# A nanobody on the helical face of a YpoC-like protein

The target was a YpoC-like domain-containing protein from Bacillaceae, possibly a single domain of it. The site was a mostly helical surface mixing charged and aromatic side chains, and the binder was a 118-residue nanobody.

Target sequence: MELHVPFALDHPFFHELIKSPLVITADITLFSNEISHYSGRGGKRPWNEPRQSVQSLYSGWVGLEEEISEAFKKRDKSAIRASMRKGTGLFLHLLFWSNGQAVTLARFPDISGLTVKPANCGERIQFLVDRPELFHSFIQLRELMDEQYKHFLVNLTKKK

Starting nanobody: QVQLQESGGGLVQAGGSLRLSCAGSGRTSGLDKMAWFRQAPGKEREFVSSINLNDGITVYRDSVKGRFTIARDNAANAVYLQMNSLKPEDTAVYYCAARARDEPGMYWGQGTQVTVSS

A model of the two together, with the target as the first chain:
Amino acid sequence: MELHVPFALDHPFFHELIKSPLVITADITLFSNEISHYSGRGGKRPWNEPRQSVQSLYSGWVGLEEEISEAFKKRDKSAIRASMRKGTGLFLHLLFWSNGQAVTLARFPDISGLTVKPANCGERIQFLVDRPELFHSFIQLRELMDEQYKHFLVNLTKKK
Amino acid sequence: QVQLQESGGGLVQAGGSLRLSCAGSGRTSGLDKMAWFRQAPGKEREFVSSINLNDGITVYRDSVKGRFTIARDNAANAVYLQMNSLKPEDTAVYYCAARARDEPGMYWGQGTQVTVSS
Repeated sequence: MELHVPFALDHPFFHELIKSPLVITADITLFSNEISHYSGRGGKRPWNEPRQSVQSLYSGWVGLEEEISEAFKKRDKSAIRASMRKGTGLFLHLLFWSNGQAVTLARFPDISGLTVKPANCGERIQFLVDRPELFHSFIQLRELMDEQYKHFLVNLTKKK
Repeated sequence: QVQLQESGGGLVQAGGSLRLSCAGSGRTSGLDKMAWFRQAPGKEREFVSSINLNDGITVYRDSVKGRFTIARDNAANAVYLQMNSLKPEDTAVYYCAARARDEPGMYWGQGTQVTVSS
């Protein structure tokens, strides 16, 4: 089977997740909406409705956090890498959709153009990709998720 | 070491309500999030709701939004899940879970059965 990944999503760390996508809800599957978007096909654009879509992404994180936690508890290196890839991908969706934008990896880890983001976000997401197997990376992922969701909620209350 | 104890499950007709409680004991000062999960027969365990113990932010599975409410008990170290407008598909064993800030695992209760008859 030949995998064709749009240029905007062509980062080796995430190829497996595009090949075997993570379903969050009936309407949200990681990267699937972006693939349709960057391929010029029609479809839903959840980043245009962030109030609903970001909440759904974070809800999916709570379940995934348990999966990652279990993998680390078992010291299962394969499960750790696979589940941390899912978590990092989910964070990227949370990050970009919070800013009303589709995910793009073309300038990864440069996200300086995003307004609603955690401090030092670029460095932190690069570290997750470089060392997904470390327990410290899991703690960082937890922090990024909680910080981003809190920033998003605060940003909503500042809007009219 | 944290122990979690659920209570409040039972049999209820569709449209009815139940309140689940989860009390924590032991070294609870390090907990920063508590959550409810559920598991129906033959299905995988699924997330229901969570509350961040530091800032009070709540999260709900889409299928329970507007029907379920998670909140802290004023007694501290406890949370409850108010379940309204119950449906047969809410039938499951409900588990309380808690996360400690600096630990990789989660603490789990033993579960409480909720059965919603049609």

All structures and effects described here came from computation, and none was measured. Residues are numbered sequentially along each chain, without an antibody numbering scheme. Mutations always belong to the nanobody, and each variant was compared with its parent, the best design up to that point.

## CDR3 and CDR2 across the helices

The first mutation was R99Y in CDR3. The arginine formed salt bridges with target E65 and D146, but also lay against the like-charged R142. The exchange was predicted to be neutral and was not kept. Tyrosine packed on E65 and hydrogen-bonded to the backbone of target V62, while nanobody D32 paired with R142, which may have offset the lost bridges.

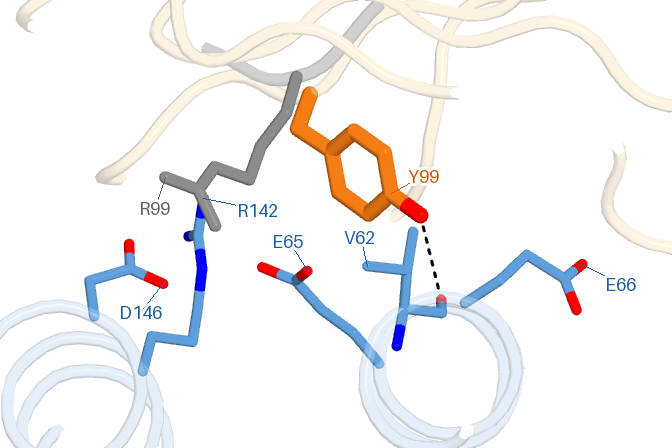
R99Y near target V62, E65, R142 and D146, with the old side chain gray, the new one orange and target residues blue. Dashes in these pictures mark polar contacts in a single prediction; only those that persist from model to model count as bonds in the text.

Next, S50Y and I57Y in CDR2 accompanied R99S. S50 grazed target V62, I57 rested on target Y149, K150 and L153, and R99 held its acidic partners. Predicted binding was far weaker. No reliable pose emerged, so crowding by the tyrosines is only a guess.

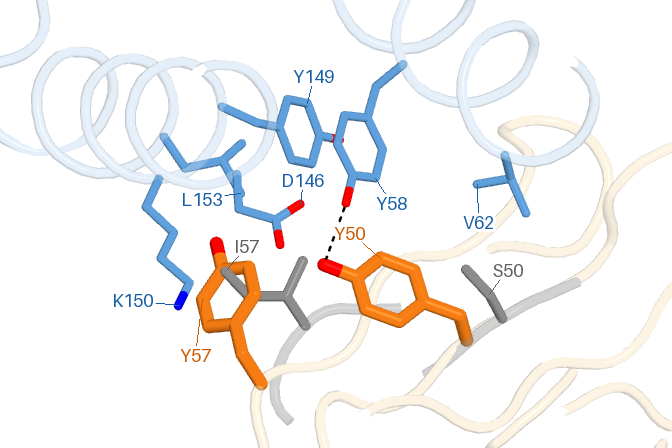
I57Y and S50Y with target Y58, V62, Y149, K150 and L153.

D55P, I57V and R99W altered a CDR2 aspartate that just reached target K150, along with the same isoleucine and arginine. Computed binding fell sharply. The nanobody could not be placed with confidence, and no single mutation could be blamed.

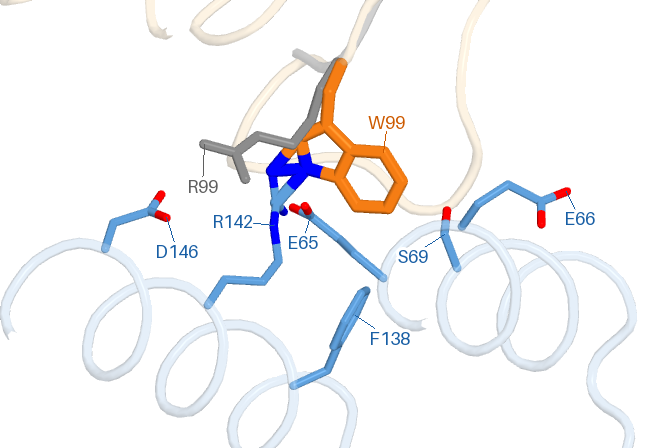
R99W among target E65, F138, R142 and D146.

K33L was paired with I57F. In CDR1, K33 hydrogen-bonded to target Y58 and bridged E65 and D146, while I57 covered the target's Y149 patch. The pair was predicted to be strongly deleterious. The pose became uncertain, plausibly in part because leucine offers nothing to carboxylates.

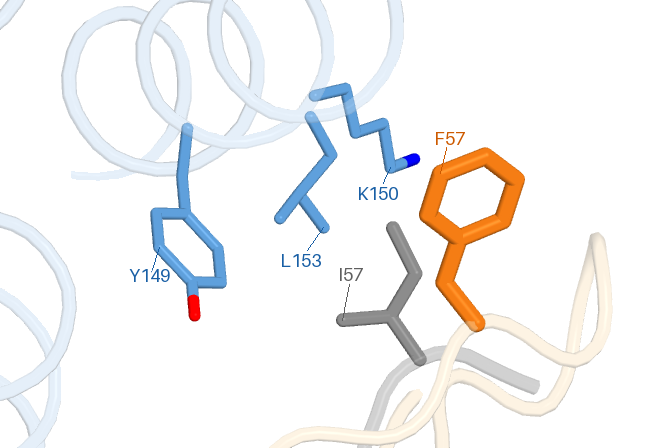
I57F beside target Y149, K150 and L153.

D55S changed only the aspartate at the fringe of target K150. Predicted affinity decreased. Serine found no steady partner, and the hydrogen bond from nanobody E103 to the target's R142, made through backbone, disappeared. So marginal a contact at 55 does not readily explain the loss.

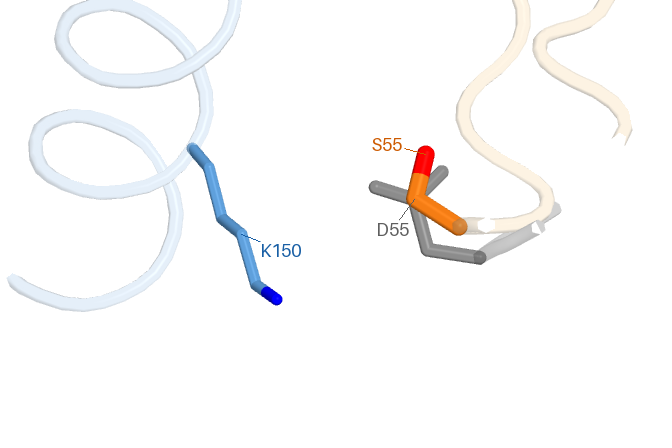
D55S near target K150.

Another variant combined K33E, I57W and R101D. It replaced the lysine facing target E65 and D146, the isoleucine on Y149, and a CDR3 arginine that brushed target I139 and R142. Computed binding went down steeply, with no dependable pose. Glutamate facing carboxylates should be repelled, although its share of the loss is unknown.

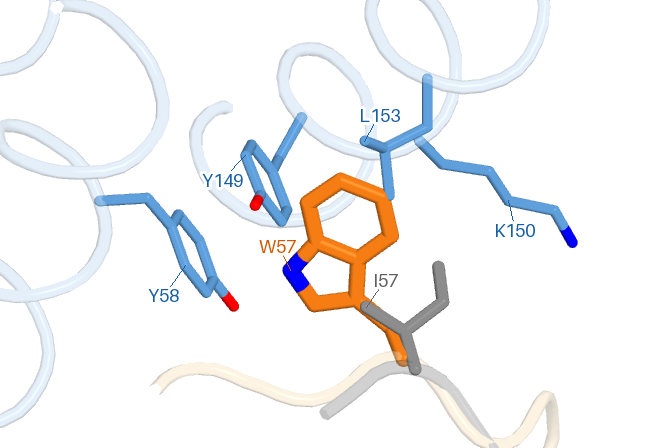
I57W, superposed on the parent's pose, with target Y58, Y149, K150 and L153.

D55N, R99H and G105S followed. D55 skimmed target K150, R99 bridged E65 and D146, and G105 in CDR3 lay lightly against target S69. Predicted binding was much weaker. The model settled on no clear arrangement, leaving the cause open.

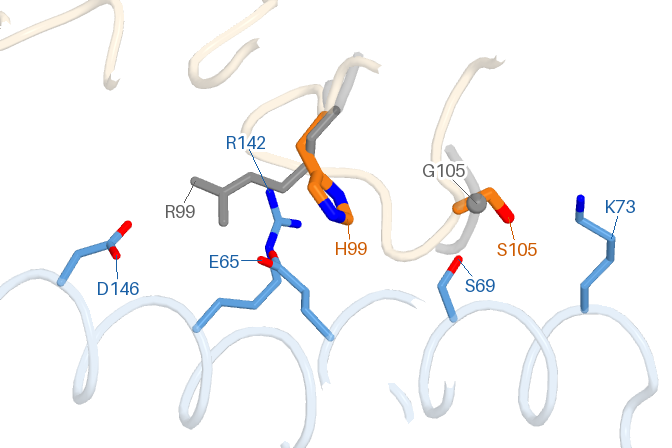
R99H and G105S with target E65, S69, K73, R142 and D146.

P104G removed a CDR3 proline that packed on target F135 and made a backbone hydrogen bond with S69. Predicted affinity was essentially unchanged. Glycine preserved the hydrogen bond and lost the packing, suggesting that the ring had contributed little.

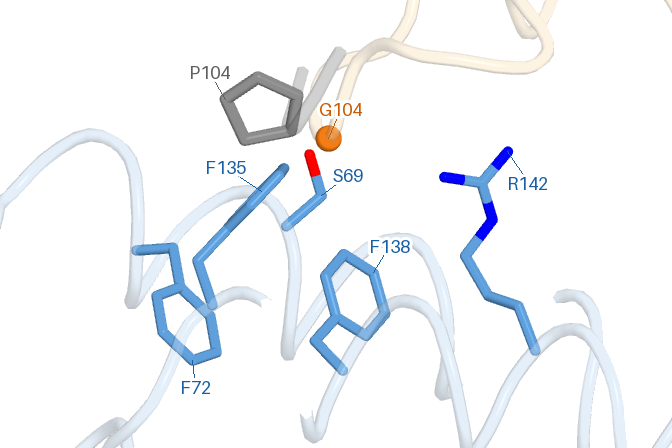
P104G near target S69, F72, F135 and F138.

D55E lengthened the side chain near target K150, and R99E reversed the charge facing E65, D146 and R142. Predicted affinity decreased greatly. E55 bridged to K150 and E99 to R142, but E99 also pressed against target E65, and the backbone hydrogen bonds of nanobody E103 and P104 were lost. Repulsion and a disturbed CDR3 may have outweighed the new pairs.

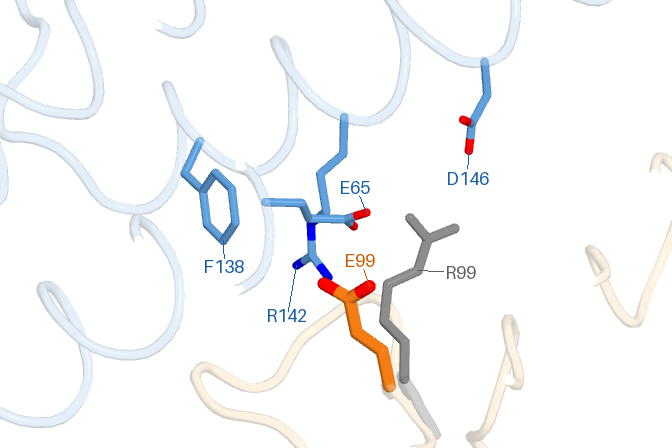
R99E among target E65, F138, R142 and D146.

## The CDR3 tip and its surroundings

D102S replaced an aspartate that scarcely reached target F135. Computed binding held steady, so the starting design remained the parent. Serine was equally peripheral, and the negative charge appeared dispensable.

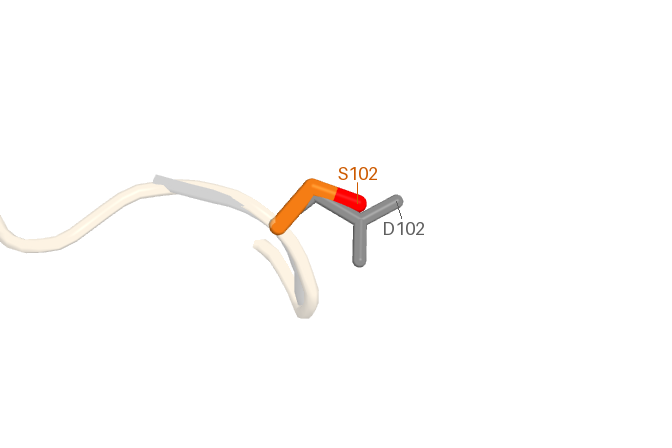
D102S, with no target residue close enough to be drawn.

D102K and P104V then changed that aspartate together with the proline on target F135 and S69. Predicted binding was stronger, and this variant became the parent. K102 formed a salt bridge with target E143. V104 packed on target F72, F135 and F138, with backbone hydrogen bonds to S69 and R142. Branched valine probably suited this aromatic patch, though the pair alone could not apportion the credit.

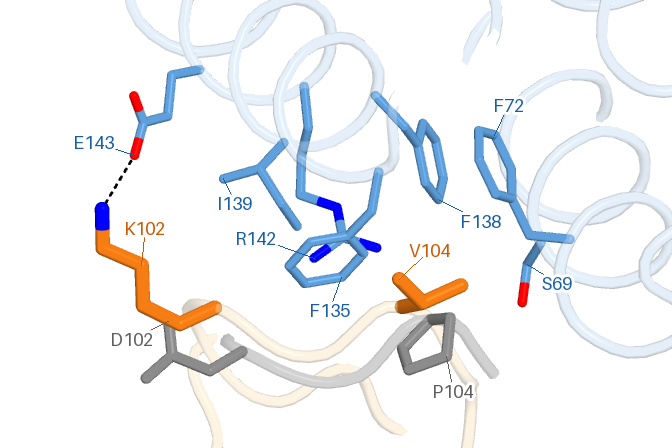
P104V and D102K with target S69, F72, F135, F138, R142 and E143.

On this background, D55V and K102N replaced the aspartate near target K150 and the lysine paired with E143. They were predicted to be highly deleterious. No trustworthy pose remained to explain why, although changing D55 alone had already been unfavorable.

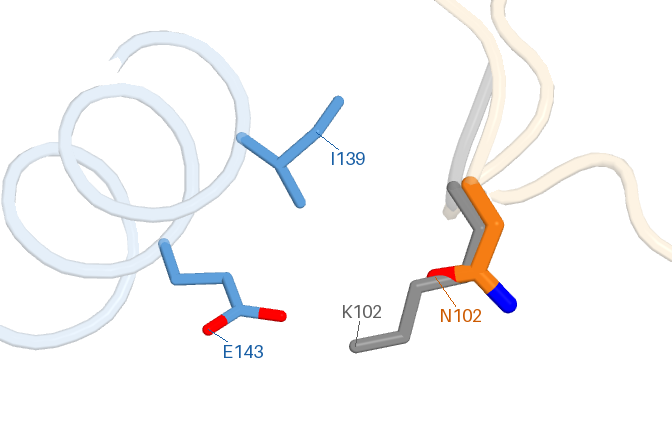
K102N near target I139 and E143.

K33R and R99K swapped the basic side chains at the acidic patch. In this parent, K33 contacted target Y58 and D146, and R99 bridged E65 and D146. Computed binding dropped a long way. R33 engaged Y58 and both acids, whereas K99 made no salt bridge yet stayed beside target R142, and nanobody V104 slipped off target F138. An uncompensated positive charge at 99 could explain this, since uncharged tyrosine had been tolerated.

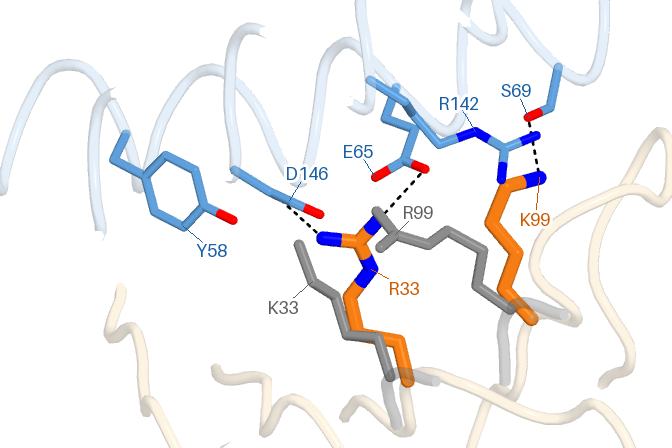
R99K and K33R with target Y58, E65, R142 and D146.

K102L replaced the lysine bridging to target E143. The mutation was predicted to be neutral and was not carried forward. Leucine only skirted target F135 and I139, so the bridge seemed expendable, pointing to V104 as the likelier source of the earlier gain.

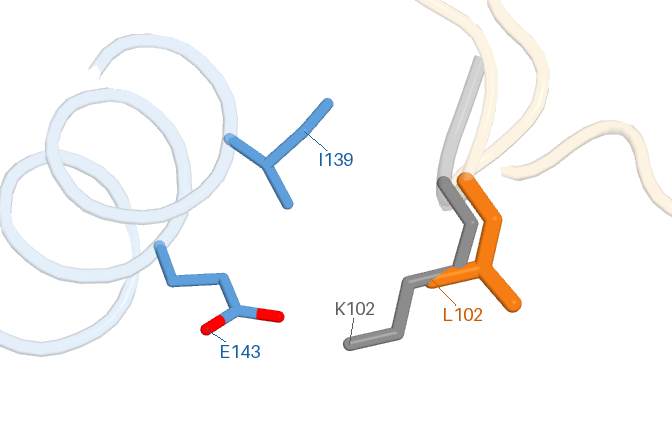
K102L near target I139 and E143.

## CDR1, CDR2 and the flank of CDR3

L31I, K33R and M106L came together. L31 in CDR1 had no stable target contact, K33 met target Y58 and D146, and M106 in CDR3 lay on target E66. Predicted affinity increased, and all three passed into the new parent. I31 still had no steady partner, R33 bridged to E65, and L106 stayed on E66. Framework K65 also replaced the Y60 backbone in hydrogen-bonding to target Q55, but that had happened with the neutral K102L too. The contacts did not reveal which mutation helped.

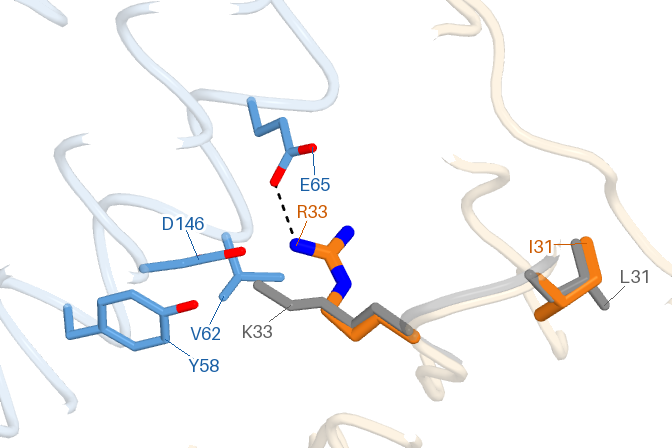
K33R and L31I with target Y58, V62, E65 and D146.

V59Y enlarged a CDR2 valine seated against target Y58 and S59. Predicted binding became far weaker. The complex lost its well-defined pose, most simply explained by a space too tight for an aromatic ring.

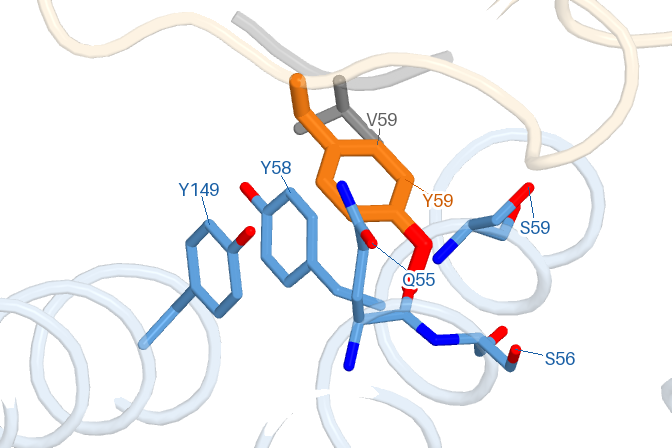
V59Y beside target Q55, S56, Y58, S59 and Y149.

G105L added a side chain where glycine only grazed target S69 and K73. It was predicted to be beneficial and was kept. Leucine packed on K73, presumably along its aliphatic stem. Nanobody L106 gained a backbone hydrogen bond with S69, framework R45 reached target E70, and V104 traded target F72 for I139. Filling this gap seems to have seated the loop better.

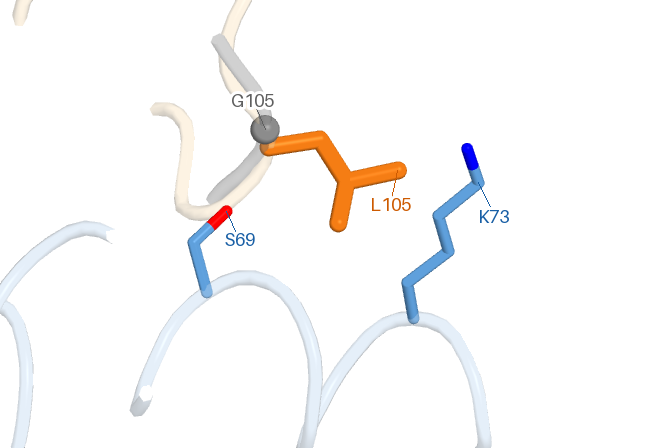
G105L with target S69 and K73.

R33W, I57L and E103D altered the arginine bridging target E65, the isoleucine on Y149, K150 and L153, and the CDR3 glutamate whose backbone bonded to target R142. Computed binding went down markedly. W33 lay on target V62 without the salt bridge, L57 no longer packed on K150, and D103 retained the backbone bond. New links from nanobody D55 to K150 and R101 to R142 evidently did not compensate, though the mutations' separate effects were unresolved.

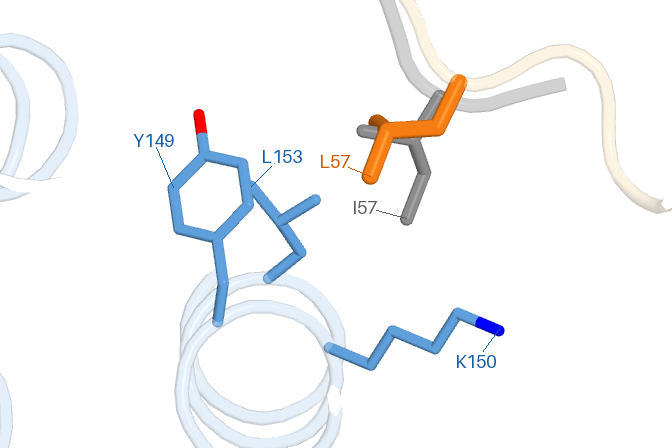
I57L against target Y149, K150 and L153.

## The interface as a whole

The best design carried L31I, K33R, D102K, P104V, G105L and M106L. Its predicted binding was far stronger than that of the starting nanobody, and its interface was modelled with confidence.

Final nanobody: QVQLQESGGGLVQAGGSLRLSCAGSGRTSGIDRMAWFRQAPGKEREFVSSINLNDGITVYRDSVKGRFTIARDNAANAVYLQMNSLKPEDTAVYYCAARARKEVLLYWGQGTQVTVSS

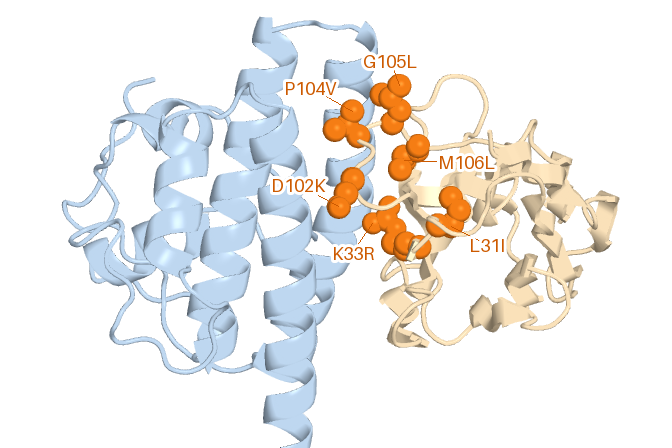
The final complex, with the target pale blue, the nanobody pale orange and side chains that differ from the start as orange spheres.

The predictions favored basic side chains facing target E65 and D146: arginine or lysine at nanobody position 33 and arginine at 99, where tyrosine was also tolerated. Variants with acids at either position fared badly, always alongside other mutations. Along CDR3 they favored aliphatic residues, with valine at 104 on the target's F135, F138 and I139, leucine at 105 on K73, and leucine or methionine at 106 on E66. Backbone hydrogen bonds to target S69 and R142 accompanied that packing, while position 102 was permissive.

The unmutated framework supplied the rest, with F37, R45 and W108 around target E66 and F47 on S59 and V62. In CDR2, the predictions favored keeping D55, I57 and a compact V59. Every variant that changed one of them lost predicted affinity, although only D55S and V59Y were tested alone.